# Mutating a minibinder against MNN4

The target is protein MNN4 from Lasiodiplodia.

Target sequence: MDGGTIAAAASTIHYALSAKGVEYGIVGGSAVSLLCAHYGLGQRSTNDIDLIIIPDREKNLDASTISKALYEEYPQYFTKIDQYGVQIPAVLIGGELGHAEVEIFDIDAWPHRRQYDLRDPDNDRVTLQVNQYPISVLSPRWIVREKILSQHQRQGAQKEKSDILDIKMLLPLLDDGALKFDTNERIEALNALLAKEPDLRGQLQEKIVCPAVFDAKVANPEI

Starting binder: DEILKEVIAFVMEEAKTNPNKDELLAKAKKKLEEQAAKYDEEEDEMIQKAAFILGIYLDDLRAAQ

The two are predicted to dock like this:
């Protein structure tokens, strides 16, 4: 999907989720594409739309029930497709592709990912005006944080390269000191990124508070 | 992709005799970890995709009971 198609699909998803009173944030390649289009940072294509929702147990709204509701309640905008013998939602986009896959996640679904808790202030969202709709997207700092972690986990894969490209595109959007890397997992991932991309050191040091990597006395106590 | 097909098919077969969602998801995770290690593949994205697919399947199975 190109940027215009992603924008139209996101607007359709926004309409359906807002009608159900569901808070959400777009993530993944479509989030990067929307941010890059909004800030004029180039093009980022993707073939699906990924989002995180805030579940509401009183209304029986979670990733699973919302996935079904999209094609059951909005058949003019969504279809169902078969994947591994299971019906999943797809947004209708027209043209030769016809549809794009929609994947929905929440904090309560297995395997209970802490970064999916949209009520945590570290998992903040931004609102982008896309066409005439206020589209909710996970923040550039959230995306950069998670992609620094995932590029270390994806060593040698094509997805490692796309994660690094996404970091490079979004890093300028972060405020100075926007991220704090103080766990072993985050420090290890940041060091791994710097080993691959030494030219990013200045930008990363500006945006990420991490003495274990950037303070010579903390990083090398024998010096 | 073939690892995901195998794990999902395994869980669907197990679900015919054991509809316990937590046990099935634990078996899915274990199977994914074994296959990822066997092929030296990163398991996190495969777990995420499996969670999405199996989450819908197991909820549909429960609703039909």
């Amino acid at each position: 999907m190109d940027g215009g198609t992603i924008a139209a699909a996101a607007s359709t998803i926004h309409y359906a989720l807002s009608a159900k009173g569901v808070e959400y944030g777009i993530v993944g390649g479509s989030a990067v594409s929307l941010l890059c289009a909004h800030y004029g940072l180039g093009q980022r294509s993707t073939n699906d739309i990924d989002l995180i929702i805030i579940p509401d147990r009183e209304k029986n709204l979670d990733a699973s029930t919302i996935s079904k509701a999209l094609y059951e309640e909005y058949p003019q905008y969504f279809t169902k497709i078969d994947q591994y013998g299971v019906q999943i939602p797809a947004v209708l986009i027209g043209g030769e592709l016809g549809h794009a896959e929609v994947e929905i996640f929440d904090i309560d679904a297995w395997p209970h990912r802490r970064q999916y808790d949209l009520r945590d202030p570290d998992n903040d969202r931004v609102t982008l005006q896309v066409n005439q709709y206020p589209i909710s997207v996970l923040s550039p700092r959230w995306i950069v944080r998670e992609k620094i972690l995932s590029q270390h986990q994806r060593q040698g894969a094509q997805k490692e390269k796309s994660d690094i490209l996404d970091i490079k595109m979004l890093l300028p959007l972060l405020d100075d000191g926007a991220l704090k890397f103080d766990t072993n997992e985050r420090i290890e991932a940041l060091n791994a990124l710097l080993a691959k991309e030494p030219d990013l050191r200045g930008q990363l040091q500006e945006k990420i508070v991490c003495p274990a990597v950037f303070d010579a006395k903390v990083a090398n106590p024998e010096i | 992709d073939e690892i995901l097909k195998e794990v999902i098919a395994f869980v669907m077969e197990e679900a015919k005799t054991n509809p316990n969602k937590d046990e099935l998801l634990a078996k899915a995770k274990k199977k994914l970890e074994e296959q990822a290690a066997k092929y030296d593949e990163e398991e996190d994205e495969m777990i995420q995709k499996a969670a999405f697919i199996l989450g819908i399947y197991l909820d549909d199975l429960r609703a039909a009971q």

All structures and effects on binding here are computed predictions, not measurements.

## Trial 1: E45Y+I56N

The short version for E45Y+I56N: much worse predicted binding. Both sit in the binder's third helix, where E45 forms salt bridges with target R154 and K159, and I56 rests against target V86. The variant cannot be placed reliably. Losing either the charge pairing or the hydrophobic contact could explain that.

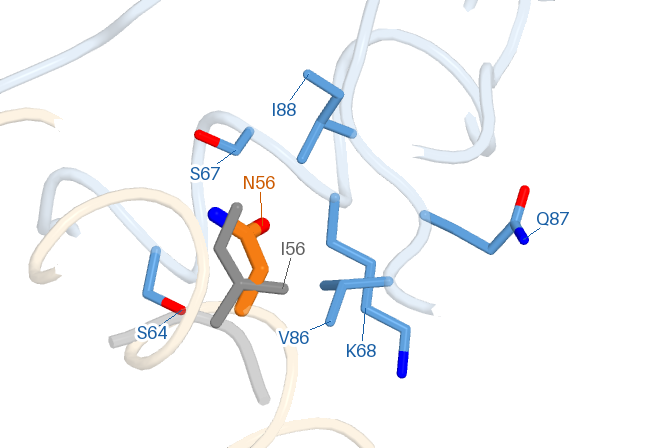
I56N near target V86 and I88, with the old side chain gray, the new one orange and target residues blue. Throughout, dashed lines are the polar contacts of just the one model drawn; some don't hold up in repeat predictions, and the text doesn't count them.

## Trial 2: A36F+A51V+F52R

Flagging A36F+A51V+F52R: predicted to be far looser than the parent. A36, in helix 2, has no consistent target contact. In helix 3, A51 touches target W110, and F52 lies against target I88, E103 and F105. No dependable complex emerges. Putting a charge where that aromatic ring sits is my main suspect, though the other mutations may contribute.

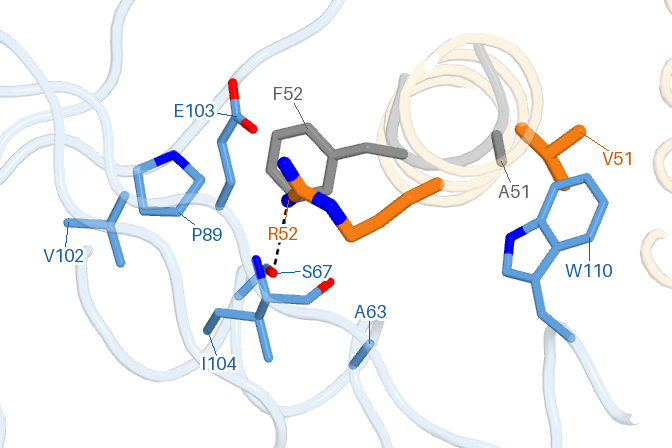
F52R and A51V with target P89, E103, I104 and W110.

## Trial 3: I56F+Y57E

On this prediction, I56F+Y57E would make binding much weaker. These helix 3 neighbors both contact target V86, and the variant's placement is uncertain. A valine offers nothing to a carboxylate, and phenylalanine may not fit the isoleucine's space.

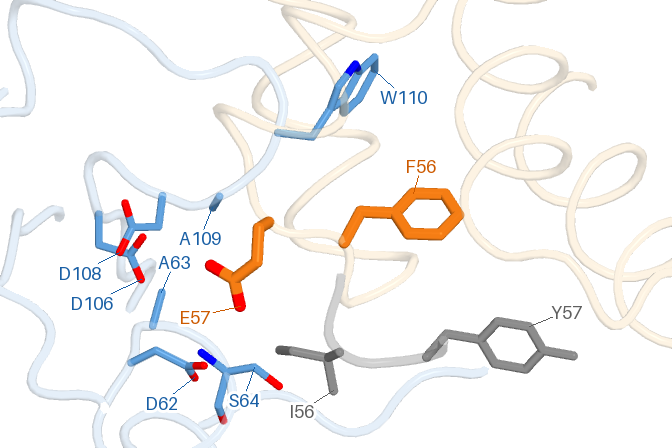
I56F and Y57E laid onto the parent's pose, with target D62, S64 and W110.

## Trial 4: D1S+D60K

In short, D1S+D60K is expected to bind much worse. The binder's N-terminal D1 only grazes target Y84, while D60 in helix 3 pairs with target K68. The model finds no convincing arrangement, plausibly because the charge reversal turns that attraction into repulsion.

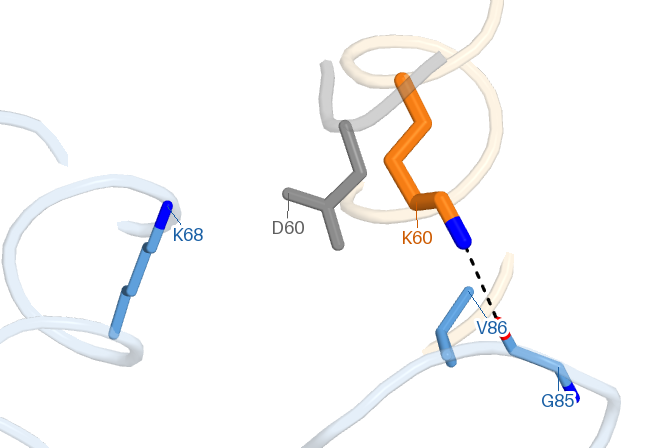
D60K with target K68, G85 and V86.

## Trial 5: A51F+D59L+D60Q

A51F+D59L+D60Q comes out looser than the parent in the model, and the binder shifts. F51 keeps alanine's contact with target W110, adding a backbone hydrogen bond to it and packing against R113. L59 gives up aspartate's hydrogen bond to target S64 and its repulsion from D62, settling against D62 through S64, D108 and A109. Q60 loses the salt bridge to target K68.

Binder D44 also switches its salt bridge from target R113 to R154. The added packing apparently does not repay the disrupted polar contacts.

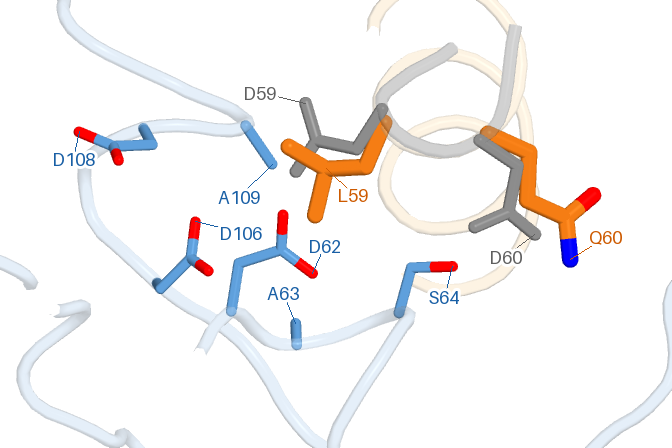
D59L and D60Q near target D62, S64 and A109, with the old binder laid onto the new pose.

## Trial 6: E43D+Y57L

The prediction is that E43D+Y57L makes binding stronger. In the loop before helix 3, E43 has no steady partner, whereas the shorter D43 forms a salt bridge with target R154. L57 keeps tyrosine's contact with target V86, and binder I8 and M12 now reach target V86 and G85.

Some contacts go, including binder E45's bridge to target K159. A better-placed acid and a more compact hydrophobe could each help. Both carry forward into the new parent.

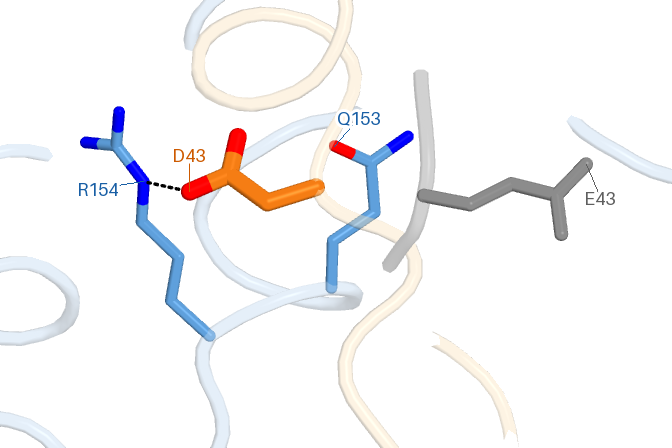
E43D with target Q153 and R154, the old binder laid onto the new pose.

## Trial 7: L32S+E45R+I53V

The short version for L32S+E45R+I53V: likely a large loss of binding in the model. S32, in helix 2, retains little of leucine's packing on target W110, while V53 still meets target V86 as isoleucine does. R45 pairs with target D50 and E103, but gives up glutamate's bridge to R154 and sits near the positive K159. Binder D43 loses target R154 too, so the new salt bridges may be a poor trade.

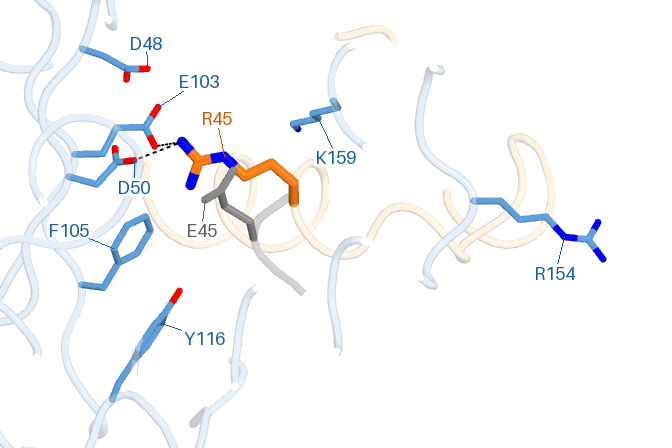
E45R among target D50, E103, R154 and K159.

## Trial 8: L32F+L57M

Flagging L32F+L57M: far looser than the parent, by prediction. F32 still contacts target W110 and M57 still contacts target V86, so the mutated sites explain little. Binder I8 and M12 lose target V86 and G85, and binder D44 loses a hydrogen bond to target Q115. Side-chain shape may matter here as well as hydrophobicity.

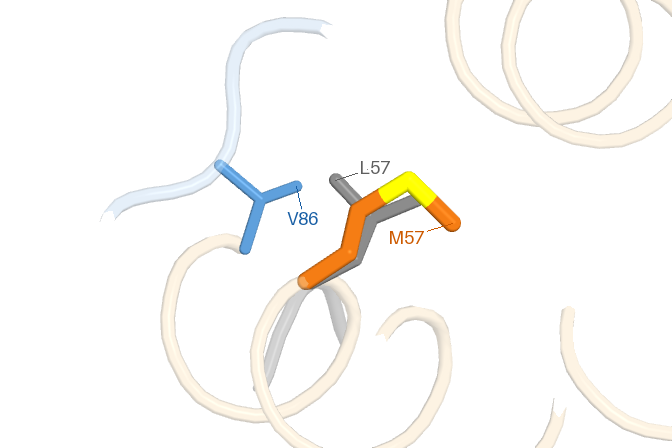
L57M beside target V86.

## Trial 9: A51F+L57V

On this prediction, A51F+L57V would weaken binding sharply. The parent has A51 against target W110 and L57 against target V86; the variant has no trustworthy docking geometry. Phenylalanine may crowd the first site, while valine is shorter than leucine and less comfortable in a helix.

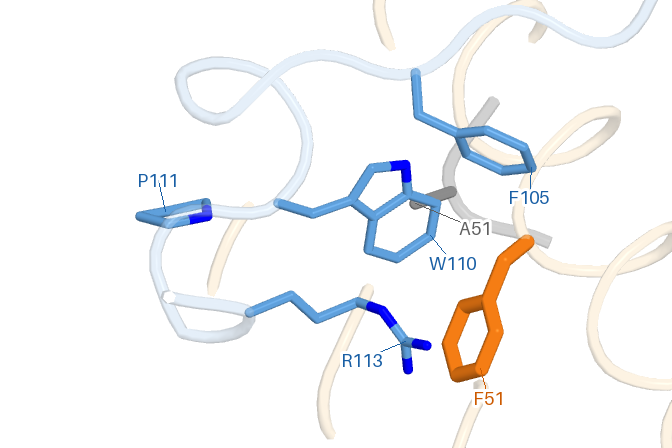
A51F with target F105, W110, P111 and R113.

## Trial 10: E42M+G55T

For E42M+G55T, the computed answer is worse binding. Loop residue E42 brushes target Q153, and M42 finds no regular partner. In helix 3, G55 skims target S64, and T55 adds only a light touch on target A109. Binder I8 and M12 again lose their target contacts. Threonine's branching might disturb the helix, but the contacts give no clear cause.

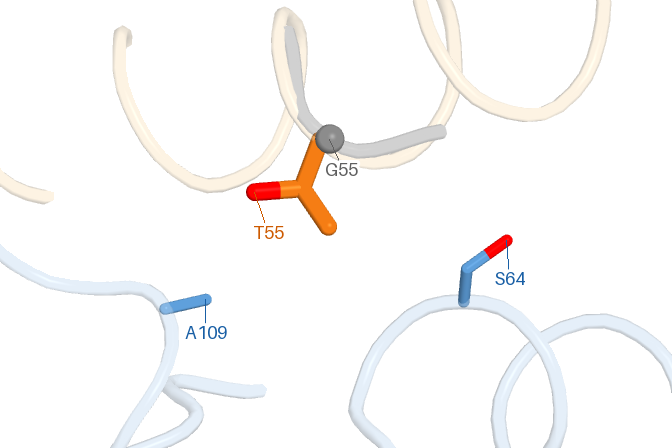
G55T with target S64 and A109.

## Trial 11: K5E+L57D

K5E+L57D is predicted to be much looser than the parent. K5, in helix 1, lies against target Y84, and L57 against target V86. With acids at both positions, the model cannot settle on a complex. Carboxylates are probably poor partners for these aromatic and aliphatic surfaces.

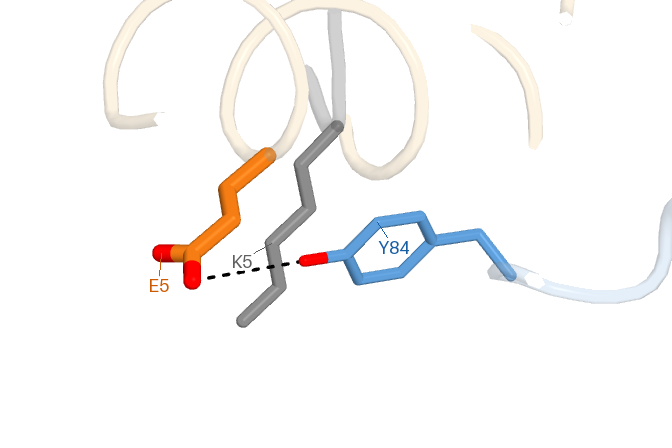
K5E beside target Y84.

## Trial 12: I47V+L57Q

Going by the prediction, I47V+L57Q would make binding far weaker. I47, in helix 3, nestles against target W110, P111 and R113, and valine trims a carbon from it. Q57 puts a polar amide where leucine meets target V86. The resulting pose is too uncertain to read, but both changes could cost hydrophobic contact.

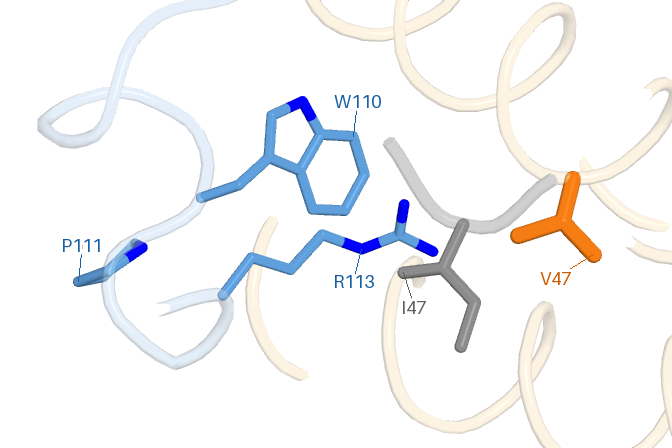
I47V with target W110, P111 and R113.

## Trial 13: A51L+L57F

The short version for A51L+L57F: much worse binding is expected. L51 extends alanine's contact from target W110 to R113, and F57 stays on target V86. Yet the same I8, M12 and D44 contacts disappear from the binder as in trial 8. The extra bulk may keep it from seating as the parent does.

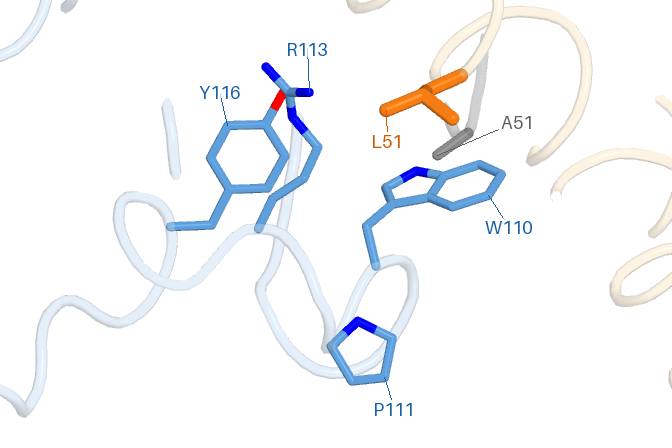
A51L with target W110, R113 and Y116.

## Trial 14: K5R+K29I+G55S

Flagging K5R+K29I+G55S: probably tighter than the parent, says the model. Each keeps its target neighbor, with R5 on Y84, I29 in helix 2 on W110, and S55 just brushing S64. Binder E33 gains packing and a hydrogen bond with target W110, and binder K21 gains a salt bridge with target D62.

Isoleucine may suit the tryptophan better than lysine does, though no mutation is isolated. The I8 and M12 contacts with target V86 and G85 vanish here too, so they seem dispensable. All three mutations carry forward.

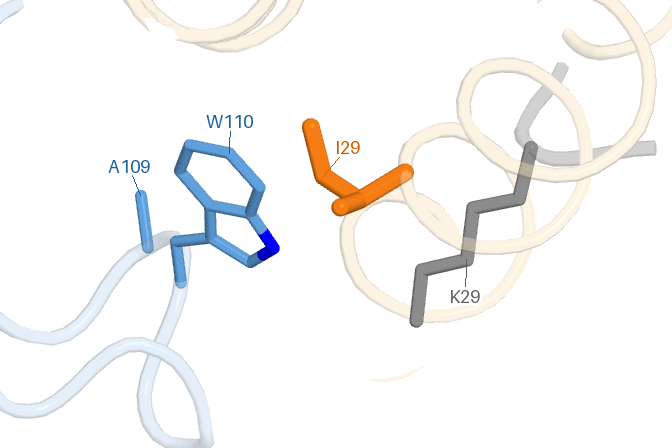
K29I with target A109 and W110.

## Trial 15: K21R+Q48M

On this prediction, K21R+Q48M would make binding stronger. R21, in helix 2, loses lysine's salt bridge to target D62 and only grazes D62 and S64. In helix 3, M48 keeps glutamine's contacts with target F105, W110 and Y116 and also reaches target I52. A flexible nonpolar chain suits that aromatic pocket, making Q48M the likelier contributor. Both join the parent.

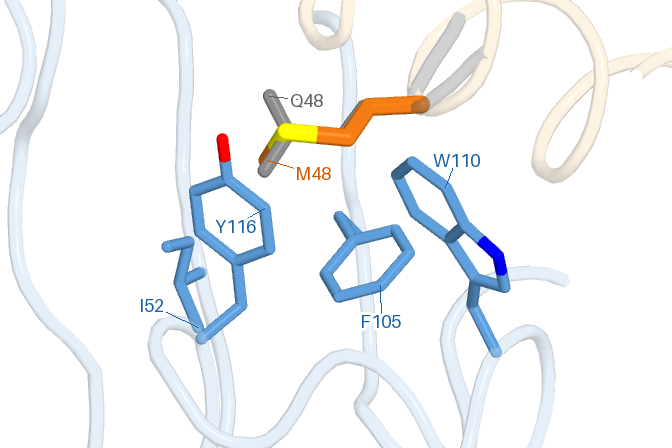
Q48M among target I52, F105, W110 and Y116.

## Trial 16: D44N+E45A

In short, D44N+E45A gives much worse predicted binding. At the start of helix 3, D44 forms a salt bridge with target R113 and hydrogen bonds with Y116 and Q153. N44 keeps only a hydrogen bond to R113 and a backbone one to Q153. A45 loses glutamate's bridge to target R154, and binder M48 slips off target I52 and W110. These acids seem valuable even though D44 lies near the target's negative E146 and E185.

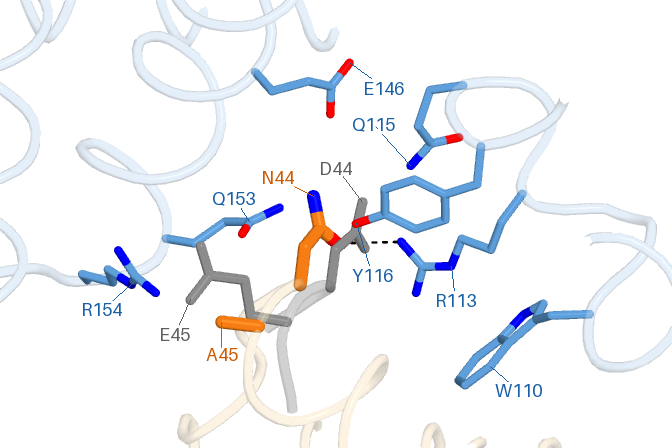
D44N and E45A with target R113, Y116, Q153 and R154.

## What the predictions favor

The best design comes from trial 15 and carries K5R+K21R+K29I+E43D+Q48M+G55S+Y57L. It is predicted to bind far better than the start, with a confidently modelled interface.

Final binder: DEILREVIAFVMEEAKTNPNRDELLAKAIKKLEEQAAKYDEEDDEMIMKAAFILSILLDDLRAAQ

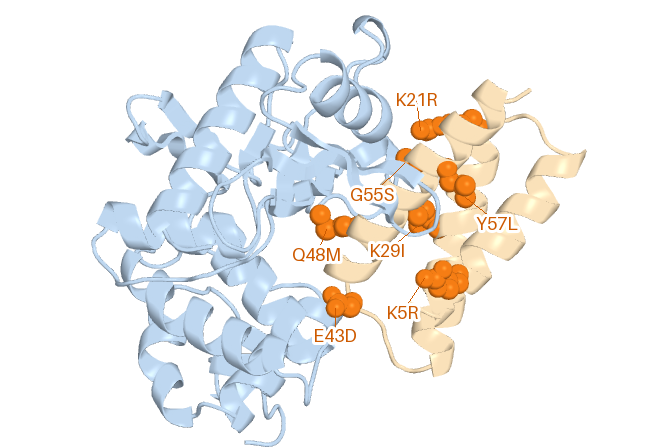
The final complex, with the target pale blue, the binder pale orange and side chains that differ from the start as orange spheres.

Every trial combines mutations, so individual preferences are inferences. The predictions favor a nonpolar helix 3 face, with binder M48 in the target's F105/W110/Y116 pocket, F52 against target I88 and P89, and I53, I56 and L57 around target V86. Binder I29 and I47 cover target W110, while helix 1 rests on target Y84.

Charges flank that packing. The favored design has acids at binder 43 to 45 facing target R113 and R154, and binder K49 paired with target E101 and E103.

The predictions argue against enlarging binder A51, removing the negative charge at 44, 45 or 60, or putting polar side chains at 52, 56 or 57. Hydrophobicity alone may not suffice at 57, since variants that replace leucine with methionine, valine or phenylalanine all fare far worse in the model.